The target is the large subunit of bacterial methylmalonyl-CoA mutase.

Target sequence: MTFNQPPPYSPRVVMAKTSLDGHWRGITIVEHALREAGFEIVLLGMATRDEIMSAVIQEDPDLVGLNVGGRLDLVLSLVDEIAKLESPPPVIVGGIITPSAKRTLEALGVDAFPPGSKLTSIVEAAKRLTNFN

Starting nanobody, numbered sequentially along the chain: QVQLQESGGGLVQAGGSLRLSCAASGTTFRIPLMGWYRQAPGKEREFVATILPSGLAGYADSVKGRFTISRDNAKNTVYLQMNSLKPEDTAVYYCAVILGLGRPTTGDGGYWGQGTQVTVSS

Co-folded model of the target and the binder:
């Protein structure tokens, strides 16, 4: 019994927290929802800028997910550095994001999900950004 | 502290062009985000455009295709080329920088210039 076939591959997502706050549970909920949707997740947990960049280079992901915990400057630095890669993956960010920060990130092509964002909206964005259905 | 010097504002007829400049001084470190905001009388200050050191830029929908932001990293200077100006673009334009250091008093941890008036007449 097989439906058409298993997908030939799962899109890979590198996920990380960019701050020391203790609110990583939100990233785990997103991770679980993405796994249920068929994504392969490389979860770094809380990671430094250099650790995130090393993982992005090594894993060559289809999507990068960052949990912002009050360090917009760190997120912007990562977005800028990722944009310099030969084949830059799209970036989504979630967490504590002011309306002004959300507008700035979205103007830069980064989807932003402040607290209260629907989990289904995050999964739908990930599918769109990776062309995965 | 960071000091922002804006220039290039003025009066222009609809359909015209202006180029704004803003030099940032008083810092020895690279400014990660530079941009422009504007405030029309009786309205809230609104985002216009922003640019990262790589040249990656973002725009408000209302100015996309008409305005172009650029920066000179060596001079810590940001520019806004404004073409096809409309009366609705009339506002005080503020240079803005976001450092990631300094006070998080603006929600984004940024500093503002004093502004330069742009007036677009019909």
């Amino acid at each position: 019994m097989t439906f058409n076939q298993p997908p030939p591959y799962s899109p890979r997502v590198v996920m990380a927290k960019t701050s020391l706050d203790g609110h990583w549970r939100g990233i785990t909920i997103v991770e679980h929802a993405l796994r249920e949707a068929g994504f392969e997740i490389v979860l770094l947990g809380m990671a430094t800028r250099d650790e995130i960049m090393s993982a992005v280079i090594q894993e060559d992901p289809d999507l990068v997910g960052l949990n912002v915990g009050g360090r917009l400057d760190l997120v912007l630095s990562l977005v800028d550095e990722i944009a310099k890669l030969e084949s830059p993956p799209p970036v989504i960010v979630g967490g504590i994001i002011t309306p002004s920060a959300k507008r700035t990130l979205e103007a830069l092509g980064v989807d932003a999900f402040p607290p209260g964002s629907k989990l289904t909206s995050i999964v739908e964005a990930a599918k769109r950004l990776t062309n995965f259905n | 502290q960071v000091q922002l010097q804006e220039s290039g504002g003025g009066l222009v007829q609809a359909g015209g062009s202006l180029r704004l400049s803003c030099a940032a001084s008083g810092t020895t470190f690279r400014i990660p985000l530079m941009g422009w905001y504007r405030q029309a009388p009786g309205k809230e200050r609104e985002f216009v455009a922003t640019i990262l050191p790589s040249g990656l830029a973002g725009y408000a929908d209302s100015v996309k295709g008409r305005f172009t932001i650029s920066r000179d990293n060596a001079k810590n200077t940001v520019y806004l080329q404004m073409n096809s100006l409309k009366p609705e673009d009339t506002a005080v334009y503020y240079c803005a920088v976001i450092l990631g250091l300094g006070r998080p008093t603006t929600g984004d941890g940024g500093y503002w210039g004093q502004g330069t008036q742009v007036t677009v007449s019909s």

All structures and binding outcomes here are computed, not measured.

The first variant makes P53→L and G58→R in the binder's CDR2, where P53 grazes target D80 and G58 grazes target A107 and L108. As a result of this pair, predicted affinity decreases sharply. No reliable pose emerges, so crowding by the larger side chains is only a guess. The starting design remains the parent sequence, on which new substitutions are made.

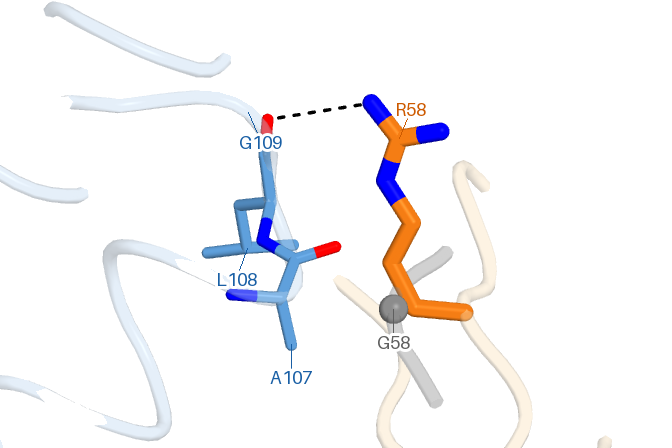
G58→R, with the old residue gray, the new one orange, and target A107, L108 and G109 blue. In every panel, a dashed line is a polar contact in that particular model; the text goes by what most predictions agree on, which may be fewer bonds.

T50→Y replaces a CDR2 threonine resting on target L108, while G58→D puts an acid at the nearby glycine. Under this variant, interaction with the target is expected to be strongly disfavoured. The binder cannot be placed with confidence, perhaps because the surface around target L108 accommodates neither extra bulk nor charge.

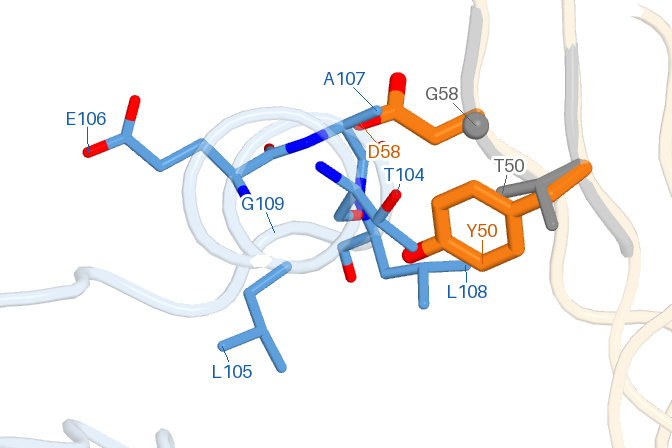
T50→Y and G58→D laid onto the earlier pose, beside target residues T104 through G109.

L101 and G110, in the binder's CDR3, have no steady target contact. The change is L101→E with G110→L, and the modelled hold on the target is tighter. E101 now brushes target D73, and L110 brushes target S100. These light contacts, one between two acids, do not explain the gain. Both substitutions enter the parent sequence.

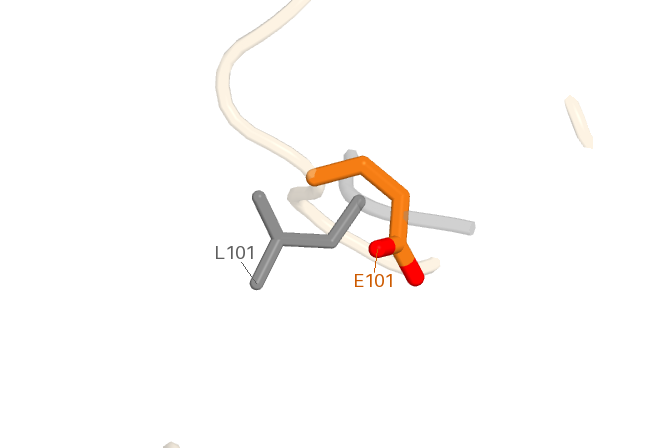
L101→E, with no target residue close enough to be drawn.

L56→D alters a CDR2 leucine lying against target L108, and L110→F enlarges the residue beside target S100. As a result, computed affinity decreases. F110 settles against target S100 and A101, but D56 only skims target A83 and L108, and binder S54 leaves target K84. Trading a hydrophobic contact for a carboxylate, which prefers water, plausibly costs more than the ring adds.

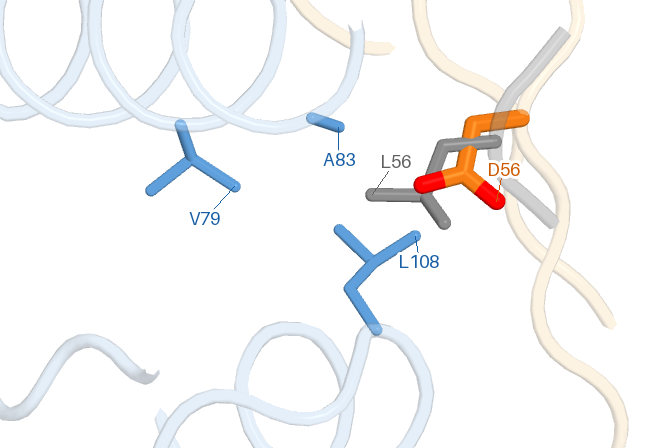
L56→D beside target V79, A83 and L108.

G58→Y, at the edge of target A107 and L108, comes with I98→L in CDR3, where the isoleucine lightly meets target L72 and L76. Under this variant, interaction is predicted to be heavily disfavoured. There is no dependable pose to inspect, though a ring may not fit where glycine sits.

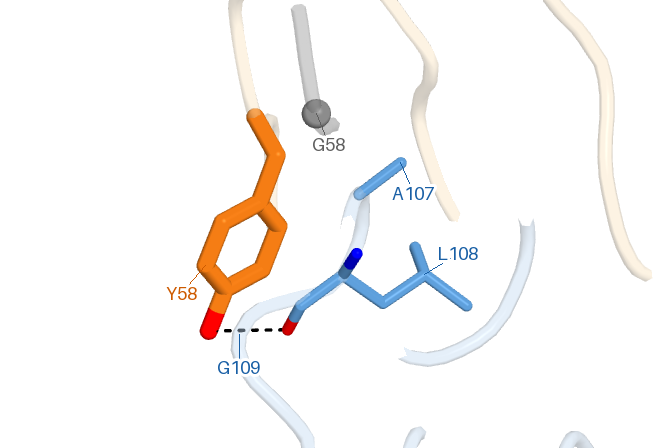
G58→Y beside target A107, L108 and G109.

Binder L56 leans on target L108, while the binder's R103, in CDR3, has no stable partner. With the change to L56→M and R103→S, the predicted hold is looser. M56 reaches target V79 as well as L108, and S103 stays free. The contacts offer no clear explanation, although a flexible methionine may be costlier to fix in place.

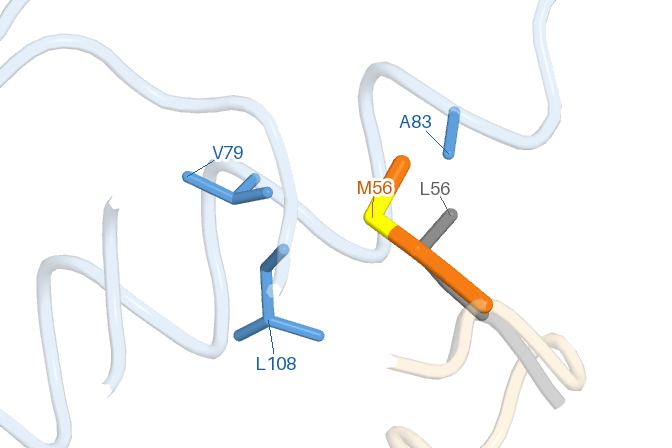
L56→M beside target V79, A83 and L108.

L52→F enlarges a CDR2 leucine nestled among target L76, D80 and L108, and P53→S replaces the proline now lying on target D80. As a result of the two substitutions, modelled affinity falls steeply. Yet F52 adds target V79, S53 hydrogen-bonds to target D80, and binder I98 closes onto target L76. The loss may come from something contacts do not reveal, such as strain around the ring or a loop loosened without its proline.

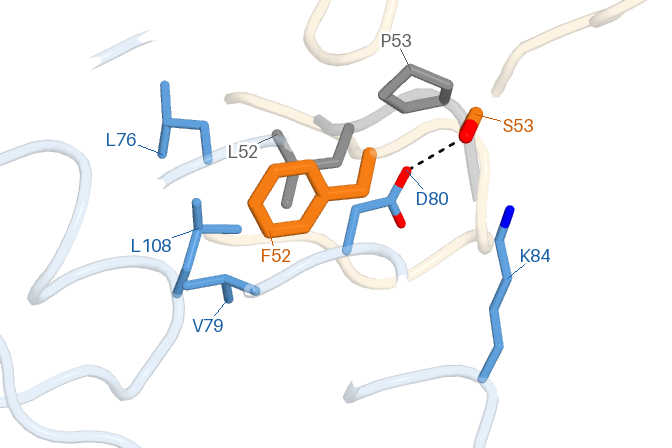
L52→F and P53→S among target L76, V79, D80, K84 and L108.

L33→E puts a charge in CDR1, where leucine sits against target L76 and T104, and R103→Y replaces the binder's unengaged arginine. Under this variant, predicted interaction is strongly disfavoured. The pose shifts, leaving E33 in faint contact with target L20 and Y103 without a partner, and binder D108 loses a hydrogen bond to target T98. The likely cause is that glutamate cannot replace a leucine-to-leucine contact.

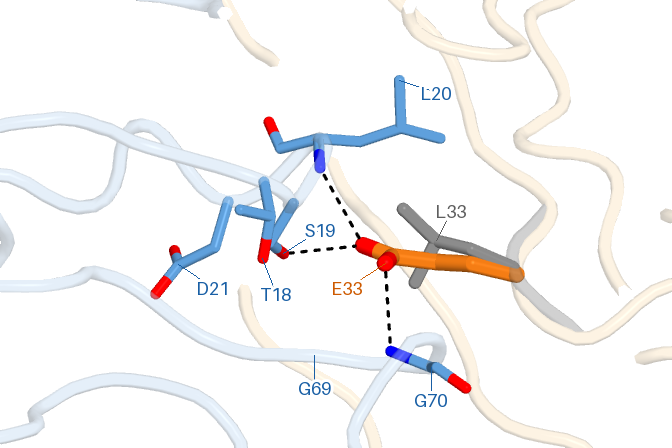
L33→E, with the old binder laid onto the new pose, near target T18, S19, L20, D21, G69 and G70.

Binder G58 lightly touches target A107 and L108, as binder I98 does target L72 and L76. The change is G58→Y with I98→T, and the computed hold is far looser. No trustworthy pose results. Both variants with Y58 behave alike, which casts suspicion on tyrosine, although both also remove I98.

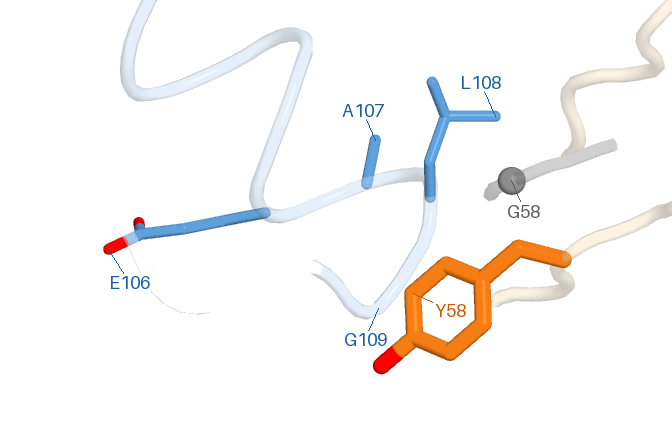
G58→Y beside target E106, A107, L108 and G109.

P53→S and G58→S put serines in place of the proline on target D80 and the glycine bordering target A107 and L108. As a result, expected affinity decreases greatly, and the binder's position becomes uncertain. Since S53 still allows a pose when paired with F52, even a small side chain at 58 may be disruptive, through crowding or altered backbone geometry.

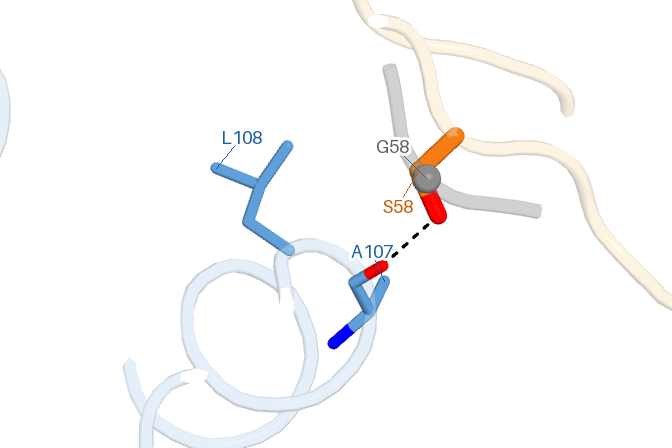
G58→S beside target A107 and L108.

L56→I reshapes the side chain on target L108, and I98→T shortens the one skimming target L72 and L76. Under this variant, modelled interaction is greatly disfavoured. I56 rests on target A83 instead of L108, and T98 has no lasting contact. Shape may matter as well as hydrophobicity at 56, though the more polar T98 could share the blame.

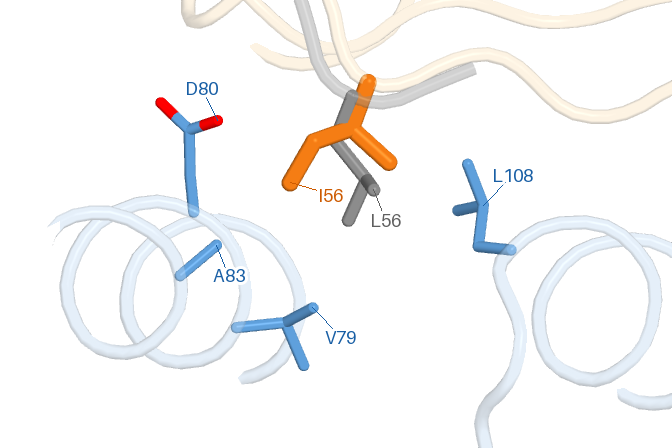
L56→I beside target V79, D80, A83 and L108.

Binder L33 contacts target L76 and T104, while S54 in CDR2 hydrogen-bonds to target D80 and lies against K84. With the change to L33→I and S54→R, the predicted hold is much looser. In a shifted pose, I33 keeps target L76 but not T104. R54 bonds through its backbone to target D80 and K84, but the side-chain bond to D80 is gone. Binder R54 also approaches target R49, and binder R30 approaches target R71, so repulsion between positive charges probably contributes.

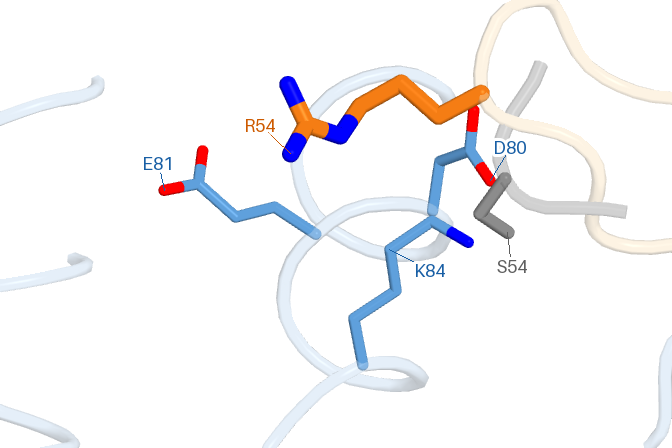
S54→R beside target D80, E81 and K84.

S54→H alters that same serine at target D80 and K84, and G102→S replaces a CDR3 glycine grazing target R71 and D73. As a result of this pair, predicted affinity increases. H54 keeps the backbone and side-chain hydrogen bonds to target D80 and lies against both D80 and K84, while S102 bonds to the backbone of target G70. Binder P32, F47 and L52 gain contact with target L76, T104 and V79, respectively. The ring and the new bond may together seat the binder more snugly. Both substitutions join the parent sequence.

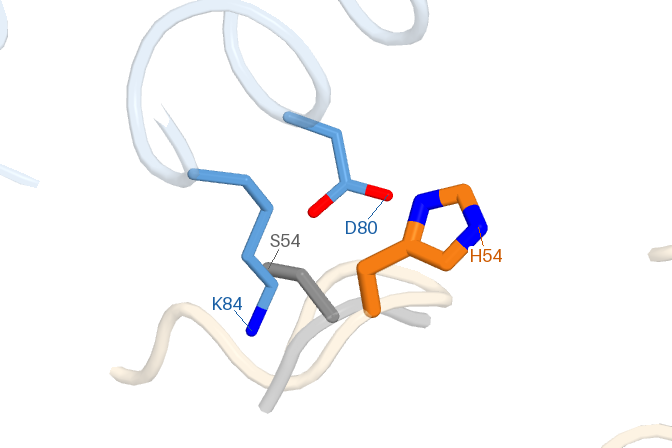
S54→H beside target D80 and K84.

H54→S restores serine at target D80 and K84, and I98→T replaces a side chain now skirting target L72, L76, S100, A101 and T104. Under this variant, computed interaction is disfavoured. S54 still hydrogen-bonds to target D80 but no longer presses against it, and T98 disengages. Binder P32, F47 and S102 lose their newly gained contacts. Smaller side chains may loosen the fit, but their effects cannot be separated.

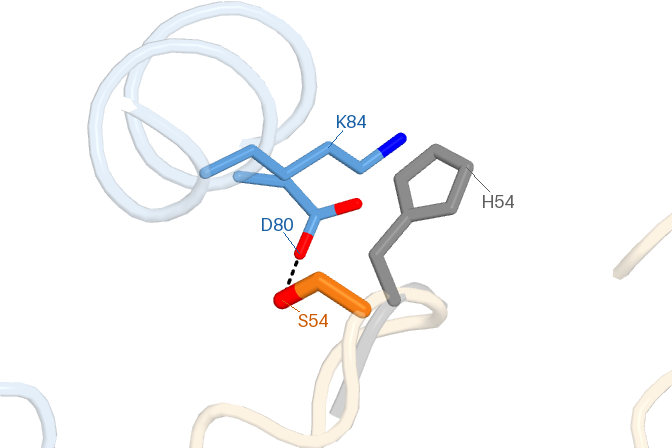
H54→S beside target D80 and K84.

In the parent sequence, P53 just reaches target D80, and L56 spans target A83 and L108. The change is P53→S with L56→R, and the expected hold is far looser. S53 hydrogen-bonds to target D80, and R56 to the backbone of target L108. However, binder L52 loses target L76 and V79, and binder S102 loses its bond to target G70. The new polar bonds apparently cannot repay the lost hydrophobic packing.

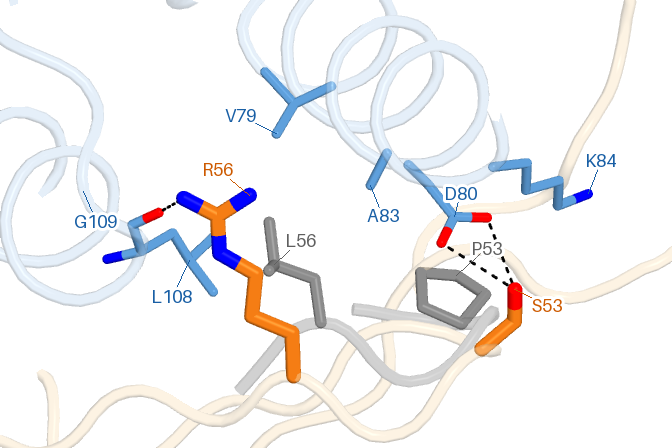
L56→R and P53→S among target V79, D80, A83, K84, L108 and G109.

T50→E replaces the threonine against target T104 and L108, and L110→F replaces the leucine now resting on target S100. As a result, modelled affinity drops sharply, and no convincing pose is found. Because F110 permits a pose when paired with D56, a charge beside hydrophobic target L108 is the likelier culprit.

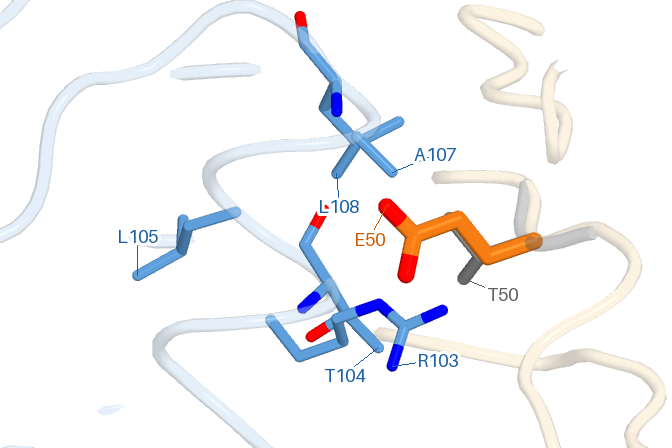
T50→E laid onto the earlier pose, beside target R103, T104, L105, A107 and L108.

The best design carries L101→E, G110→L, S54→H and G102→S. It is predicted to bind far better than the starting nanobody, with a confidently modelled interface.

Final sequence: QVQLQESGGGLVQAGGSLRLSCAASGTTFRIPLMGWYRQAPGKEREFVATILPHGLAGYADSVKGRFTISRDNAKNTVYLQMNSLKPEDTAVYYCAVILGESRPTTGDGLYWGQGTQVTVSS

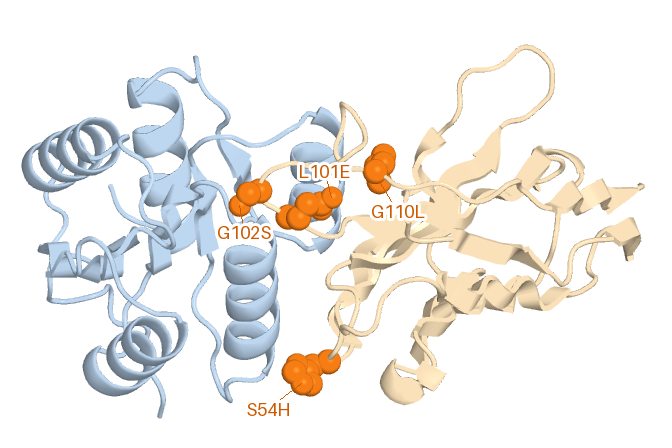
The final complex, with the target pale blue, the binder pale orange and side chains that differ from the start as orange spheres.

The predictions favour a binder that covers the helical patch of target L76, V79, A83 and L108 with leucines at 33, 52 and 56. Binder P32 and the small, neutral T50 support them, and framework F47 lies across target R103, T104 and A107. At binder position 54, they favour a side chain that both hydrogen-bonds to target D80 and packs against it, as histidine does. CDR3 supplies polar anchors, with G100 bonding to the backbone of target L72 and D73, S102 to that of target G70, and D108 to target T98 and S100, while binder L110 rests on that same serine.

Because the substitutions come in pairs, lessons about single positions are inferences. Within that limit, the predictions favour keeping the binder's G58, P53 and I98, and avoiding charge at 33, 50 and 56, arginine at 54, aromatic bulk at 50 and 52, and even conservative replacements of the three central leucines.